# Designing a nanobody against MraZ

The target is the transcriptional regulator MraZ from a Deltaproteobacteria bacterium.

Target sequence: MGNPAPANGMFRGNFEHVVDDKGRVAIPARFREALSGLHEERLVVTKFGHRGRRCLDAYPLGTWRRFERRILSKNRFHQRVIAFSNYYVGGAQECQLDGQGRILIPDDLRKYARLGRAAMFAGDIDKFRIWNTETWQEVFEKDEHFVLDNPELLAELEL

Its site comprises a strand from Glu16 to Asp20, the strand residues Ala26 and Ala118, the loop residues Asp21 and Arg117, and a helical patch of Thr133, Glu134, Glu138 and Glu141.

Starting nanobody: QVQLQESGGGLVQAGGSLRLSCAASGSIFSRLDLGWYRQAPGKQRELLASIRPDGITDYADSVKDRFTISRDNAKNTVYLQINSLKPEDTAVYYCNSRLIQDDGSIPRYWGQGTQVTVSS

Computed backbone of the complex, before any changes:
Amino acid sequence: MGNPAPANGMFRGNFEHVVDDKGRVAIPARFREALSGLHEERLVVTKFGHRGRRCLDAYPLGTWRRFERRILSKNRFHQRVIAFSNYYVGGAQECQLDGQGRILIPDDLRKYARLGRAAMFAGDIDKFRIWNTETWQEVFEKDEHFVLDNPELLAELEL
Amino acid sequence: QVQLQESGGGLVQAGGSLRLSCAASGSIFSRLDLGWYRQAPGKQRELLASIRPDGITDYADSVKDRFTISRDNAKNTVYLQINSLKPEDTAVYYCNSRLIQDDGSIPRYWGQGTQVTVSS
């Protein structure tokens, strides 16, 4: 089963939004539309990283619950499962959309991702990521160079 | 919506100074978050300095003791004073603005750029 269900609940696009002095940030309108299609007003936000750079993963609550059930199905005494769970599951925090479509990103997560006055929201199909904007630009340039330098990539990924 | 035009670039000897200017069109200048970037051939565009509507400034470590950003809301103009220039400062310098929208989005606007060339 390769492709997910129709577009409801899918996050696409990149959007830069301001983080206010209290750590609140408005969720991009396109992402709020996806959340509305899932009937979700809660997100789970946790730590993530790519190319050695820190960011945040953000999941609709239902999507997160499905992921948690997958973790529960693993051998939870296995050291790799414990380490991953401590990092990813233990650091996860639930965030509620307010009446203006904003969430408060907890201070420890803002510090982890080095969020400043602006954050970049990057869609990732059934979830999205929240990046420091300058960090995102560096990461995207490296990803772009990698993709452009590997013309066989689509065949390797069977796309 | 916002149009930006840089000026003040040119050829200068190492150790010299230039003052770059960026004029903005439109009545919303005092609400803009403004910045200066540069891009040398074959390199990434680099943020140098920024200035918020409330006057708070920020500088890249590489330029902090040599460059000064300022704004004049009456003239709808942001400036970058660039001192003690080195050949490695040779680049196209771009003015950038960000308008913080009511929905929290921050559309960016760019000028066409002005060339700064530093001879040794």

Numbering is sequential along each chain, without antibody conventions. All structures and binding changes here are computed, and none is confirmed by measurement. Each mutant is built from and compared with the baseline, the best design so far. The starting nanobody cannot be placed confidently on the target.

## Mutant 1

Q: Would you keep or drop the mutation of isoleucine 106 to alanine?

A: Keep it; predicted binding improves. The nanobody now settles on the site, with Ala106 in CDR3 forming a backbone-to-backbone hydrogen bond to target Glu16. A smaller side chain may let the two backbones approach.

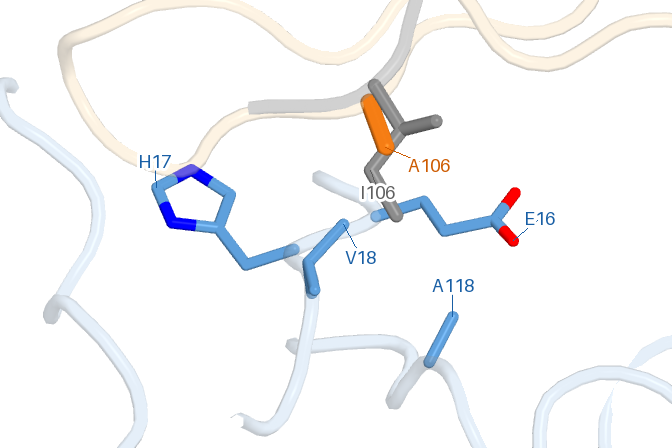
Isoleucine 106 to alanine near target Glu16, His17 and Val18, with the old side chain gray, the new one orange and target residues blue. In every panel, a dashed line is a polar contact in that particular model; the text follows the consensus of the predictions, so the two can differ.

## Mutant 2

Q: True or false: changing arginine 98 to methionine raises predicted affinity.

A: True, and the mutation stays. This CDR3 position trades a salt bridge with target Glu16 for glancing contact with target Arg117 and Ala118. The contacts alone do not explain the gain.

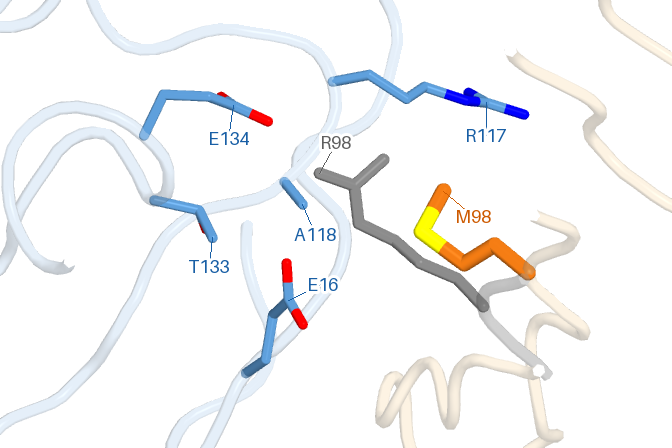
Arginine 98 to methionine, with target Glu16, Arg117 and Ala118.

## Mutant 3

Q: Is arginine 52 to histidine an improvement or a liability?

A: A major predicted liability. Arg52 in CDR2 forms a salt bridge with target Asp21 and rests against target Arg117 despite their like charges. With histidine, shorter and mostly neutral, no reliable pose emerges.

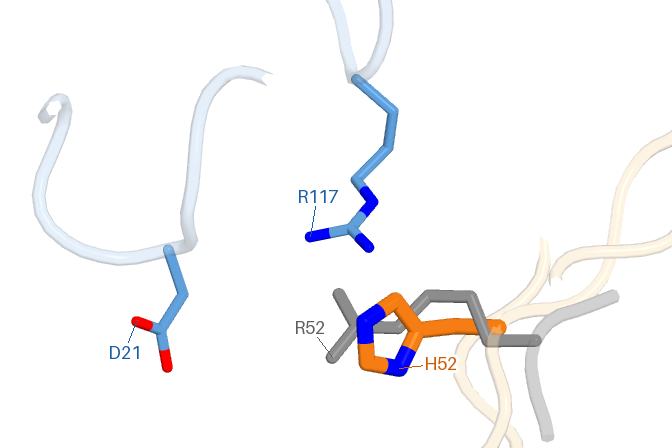
Arginine 52 to histidine, with target Asp21 and Arg117.

## Mutant 4

Q: Should I worry about changing serine 105 to leucine?

A: Yes, binding is predicted to worsen greatly. Ser105 in CDR3 lies against target His17, while the leucine mutant has no convincing placement. There may be too little room for it.

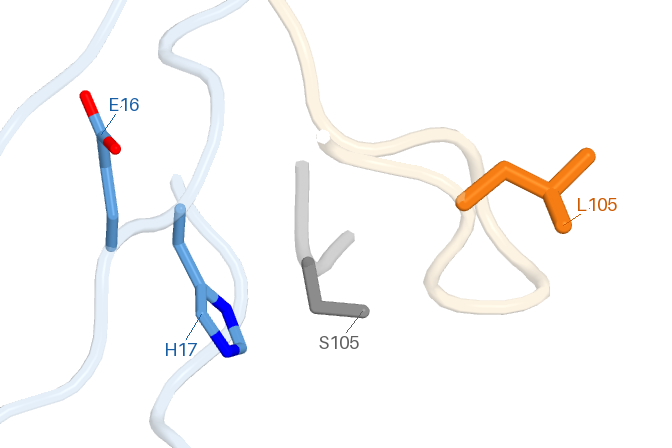
Serine 105 to leucine, overlaid on the baseline pose beside target Glu16 and His17.

## Mutant 5

Q: What does serine 105 to glycine do to affinity?

A: It lowers predicted affinity. Gly105 only brushes target Glu16 and His17, although binder Ala106 picks up contact with His17. Serine seems to supply packing or backbone restraint that glycine lacks.

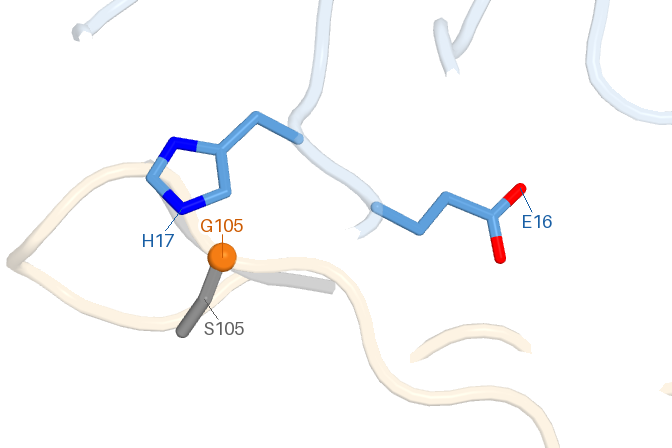
Serine 105 to glycine, with target Glu16 and His17.

## Mutant 6

Q: With arginine 52 to glutamate and isoleucine 100 to aspartate, is binding increased, decreased or unchanged?

A: Sharply decreased in the prediction, with no dependable pose. Glu52 would repel target Asp21, and Asp100 puts a charge where CDR3 packed against hydrophobic target Val18. Either could be responsible.

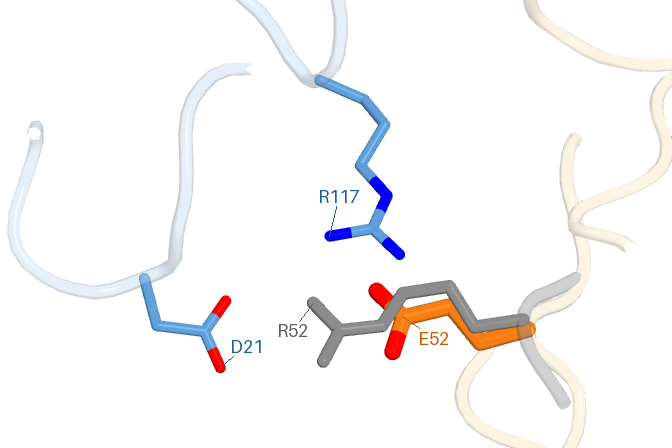
Arginine 52 to glutamate, overlaid on the baseline pose beside target Asp21 and Arg117.

## Mutant 7

Q: Would you keep or drop arginine 52 to proline combined with serine 105 to tyrosine?

A: Drop it; predicted binding suffers badly and the pose becomes uncertain. Proline cannot form the salt bridge to target Asp21, and tyrosine may crowd target His17. Their effects cannot be separated.

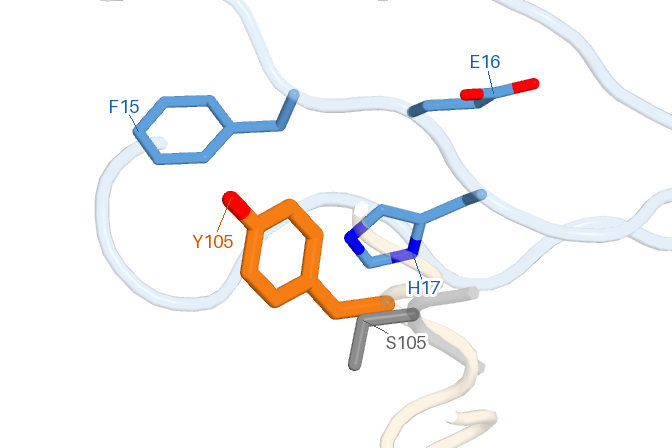
Serine 105 to tyrosine, with target Phe15, Glu16 and His17.

## Mutant 8

Q: True or false: isoleucine 100 to valine boosts predicted affinity.

A: False; it stays about level, so the baseline retains isoleucine. Both branched, hydrophobic side chains pack against target Val18, and the extra carbon seems to matter little here.

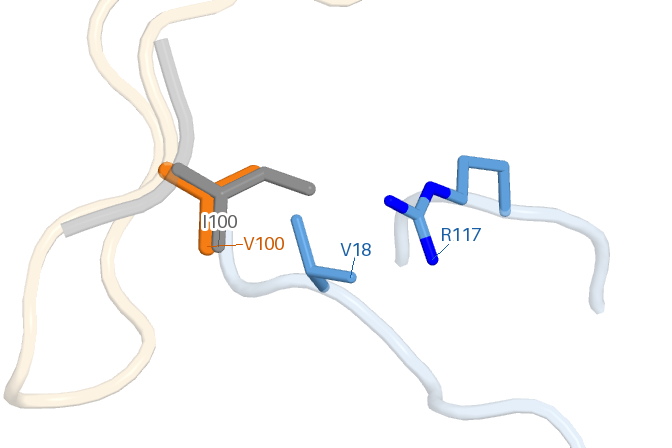
Isoleucine 100 to valine, with target Val18 and Arg117.

## Mutant 9

Q: Does glycine 104 to glutamate help binding or hinder it?

A: It is predicted to hinder it severely. Gly104 in CDR3 hydrogen-bonds to the backbone of target Val18, whereas the mutant cannot be placed reliably. This close approach may need glycine's size or flexibility.

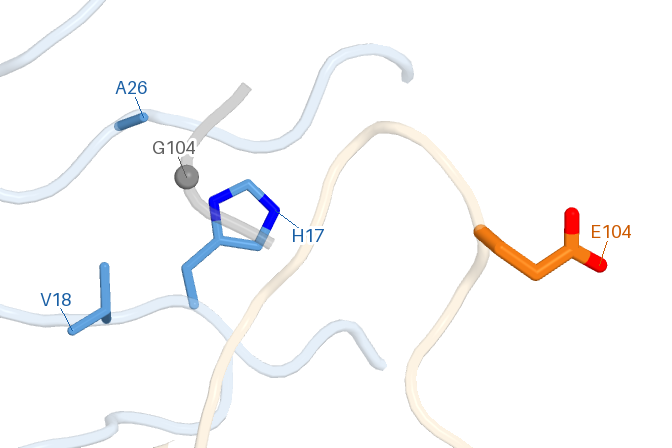
Glycine 104 to glutamate, overlaid on the baseline pose beside target His17, Val18 and Ala26.

## Mutant 10

Q: Should I worry about changing proline 107 to glutamine?

A: No, it is predicted to enhance binding greatly and joins the baseline. Neither residue at this CDR3 position holds a lasting target contact. However, binder Met98 now packs against target Val18, and binder Ala106 against target Glu16. Removing proline's backbone constraint may let the loop seat better.

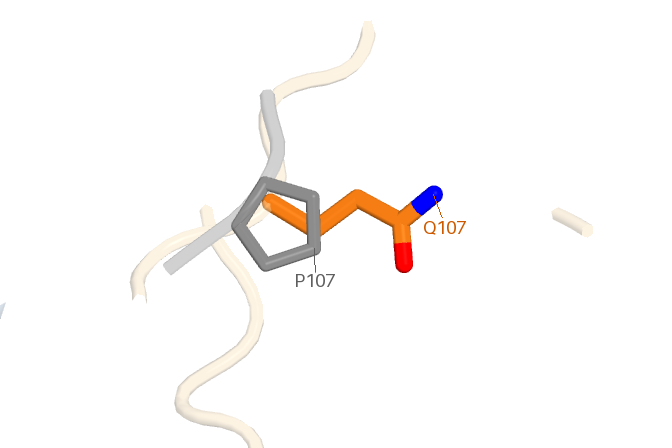
Proline 107 to glutamine, with no target residue near enough to draw.

## Mutant 11

Q: What do aspartate 33 to glutamine and isoleucine 100 to tyrosine together do to affinity?

A: They lower predicted affinity steeply, leaving the placement unresolved. Neutral glutamine cannot reproduce the salt bridge from Asp33 in CDR1 to target Arg117, and tyrosine may be too bulky beside target Val18. Neither can be blamed alone.

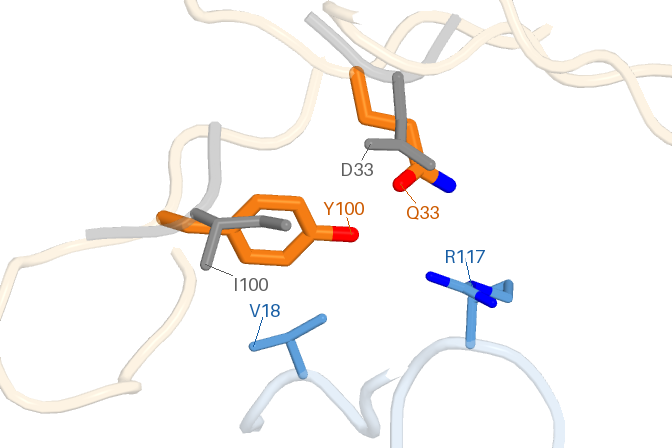
Aspartate 33 to glutamine and isoleucine 100 to tyrosine, with target Val18 and Arg117.

## Mutant 12

Q: With aspartate 33 to tryptophan and serine 105 to leucine, is binding increased, decreased or unchanged?

A: Greatly decreased in the model, without a trustworthy pose. Tryptophan removes the charge that paired with target Arg117. Leucine beside target His17 fared badly alone in mutant 4, so tryptophan's share is unclear.

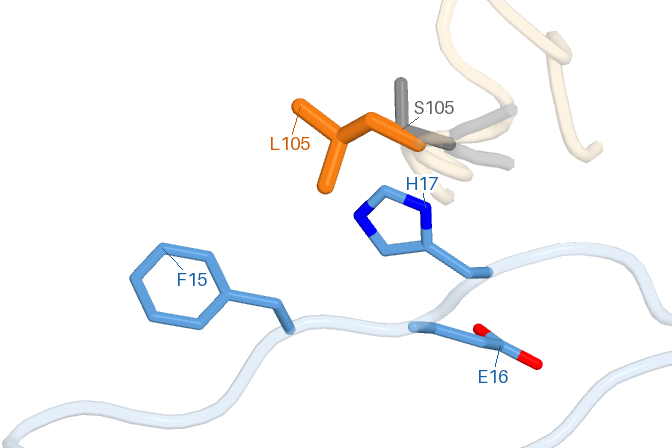
Serine 105 to leucine, with target Phe15, Glu16 and His17.

## Mutant 13

Q: Would you keep or drop serine 105 to aspartate?

A: Drop it; predicted binding falls steeply and no clear pose remains. Aspartate brings extra bulk against target His17 and a negative charge near target Glu16. Together with the leucine and glycine results, this suggests a preference for a small, uncharged side chain.

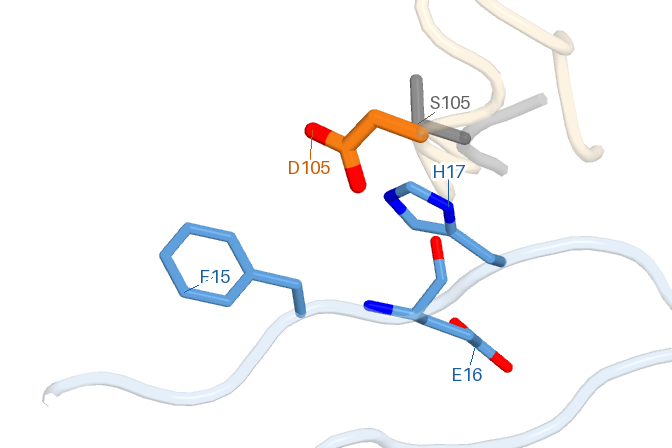
Serine 105 to aspartate, with target Phe15, Glu16 and His17.

## Mutant 14

Q: True or false: aspartate 33 to isoleucine raises predicted affinity.

A: False; it drops sharply. The salt bridge with target Arg117 dwindles to a faint touch, and new packing between binder Met98 and target Ala118 does not compensate. This single mutation suggests that the negative charge matters.

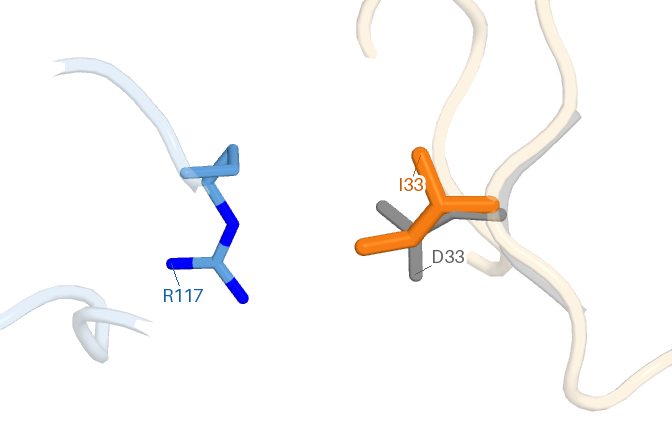
Aspartate 33 to isoleucine, with target Arg117.

## Mutant 15

Q: Is arginine 52 to asparagine an improvement or a liability?

A: A large predicted liability. Asn52 keeps no consistent target contact, though binder Met98 gains packing against target Arg117. Every replacement tried at 52 lacks arginine's reach and full positive charge, which target Asp21 probably requires.

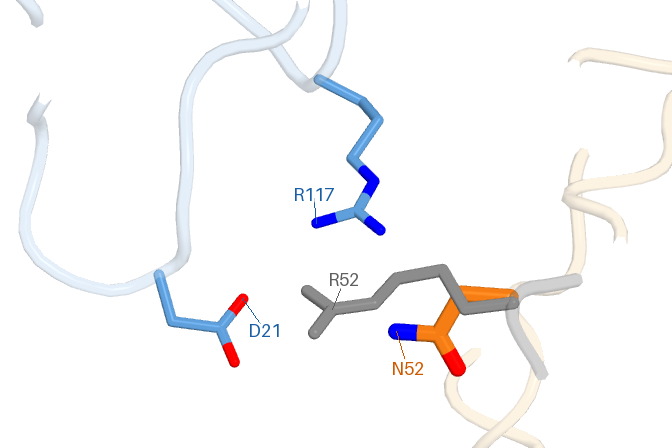
Arginine 52 to asparagine, with target Asp21 and Arg117.

## Mutant 16

Q: Should I worry about combining aspartate 54 to asparagine with isoleucine 100 to valine?

A: No, predicted binding improves, and both mutations enter the baseline. In CDR2, Asp54 placed a negative charge near target Asp21, whereas neutral Asn54 hydrogen-bonds to it. Val100 still packs against target Val18, and framework Gln44 gains contact with target Glu141. Relieving repulsion plausibly helps, but this mutant cannot divide the credit.

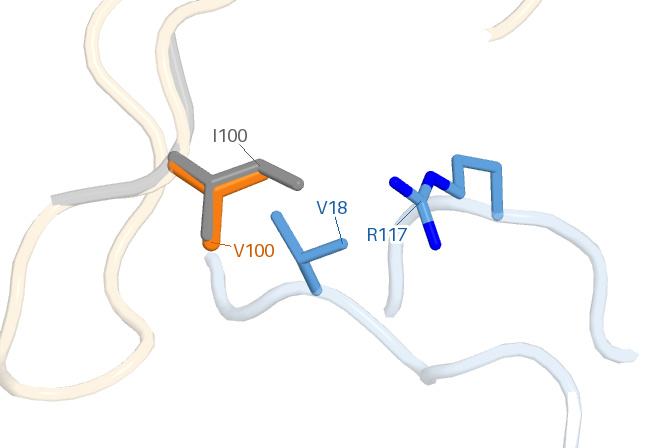
Isoleucine 100 to valine, with target Val18 and Arg117.

## Mutant 17

Q: What does changing valine 100 back to isoleucine do to affinity?

A: It lowers predicted affinity, so valine stays. Both pack against target Val18, and binder Met98 even gains contact with target Arg117 and Ala118, so the contacts do not explain the loss. Valine, neutral in mutant 8, appears to help now that the binder carries Gln107 and Asn54.

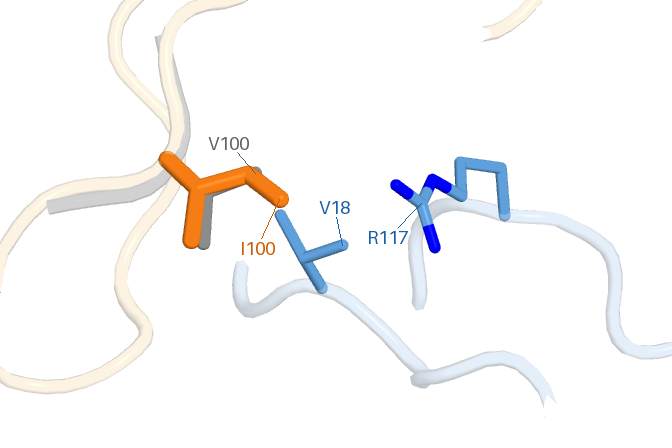
Valine 100 to isoleucine, with target Val18 and Arg117.

## What the target wants

The best design is mutant 16, which carries Asn54, Met98, Val100, Ala106 and Gln107. It has a confidently modelled interface and is predicted to bind far better than the start.

Final nanobody: QVQLQESGGGLVQAGGSLRLSCAASGSIFSRLDLGWYRQAPGKQRELLASIRPNGITDYADSVKDRFTISRDNAKNTVYLQINSLKPEDTAVYYCNSMLVQDDGSAQRYWGQGTQVTVSS

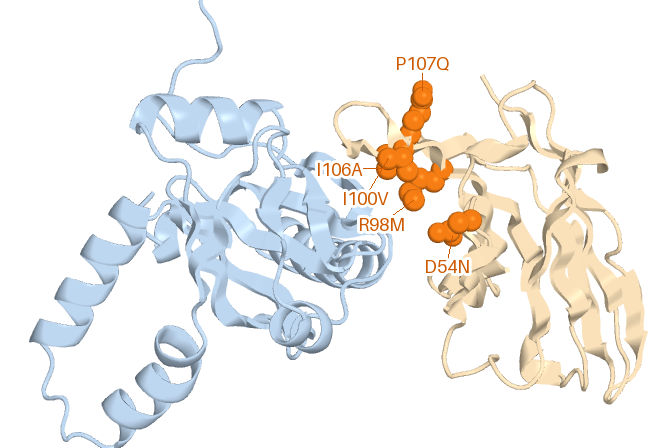
The final complex, with the target pale blue, the binder pale orange and side chains that differ from the start as orange spheres.

The predictions favor a CDR3 that lies close along the target's strand. Binder Gly104 and Ala106 make backbone hydrogen bonds to target Val18 and Glu16, while small, uncharged Ser105 rests against target His17. Hydrophobic Met98 and compact Val100 cover target Val18, and binder Arg108 forms a salt bridge with target Glu16.

Around the target's loops, they favor complementary charges: binder Asp33 for target Arg117, and binder Arg52 for target Asp21, with neutral Asn54 adding a hydrogen bond. On the helical patch, framework Tyr37 and Leu47 meet target Glu134, and framework Gln44 meets target Glu138 and Glu141, though these positions are untested.

The predictions argue against losing the charge at binder position 33 or 52, adding bulk at 104 to 106, placing acidic residues at 104 or 105, trimming 105 to glycine, or keeping proline at 107.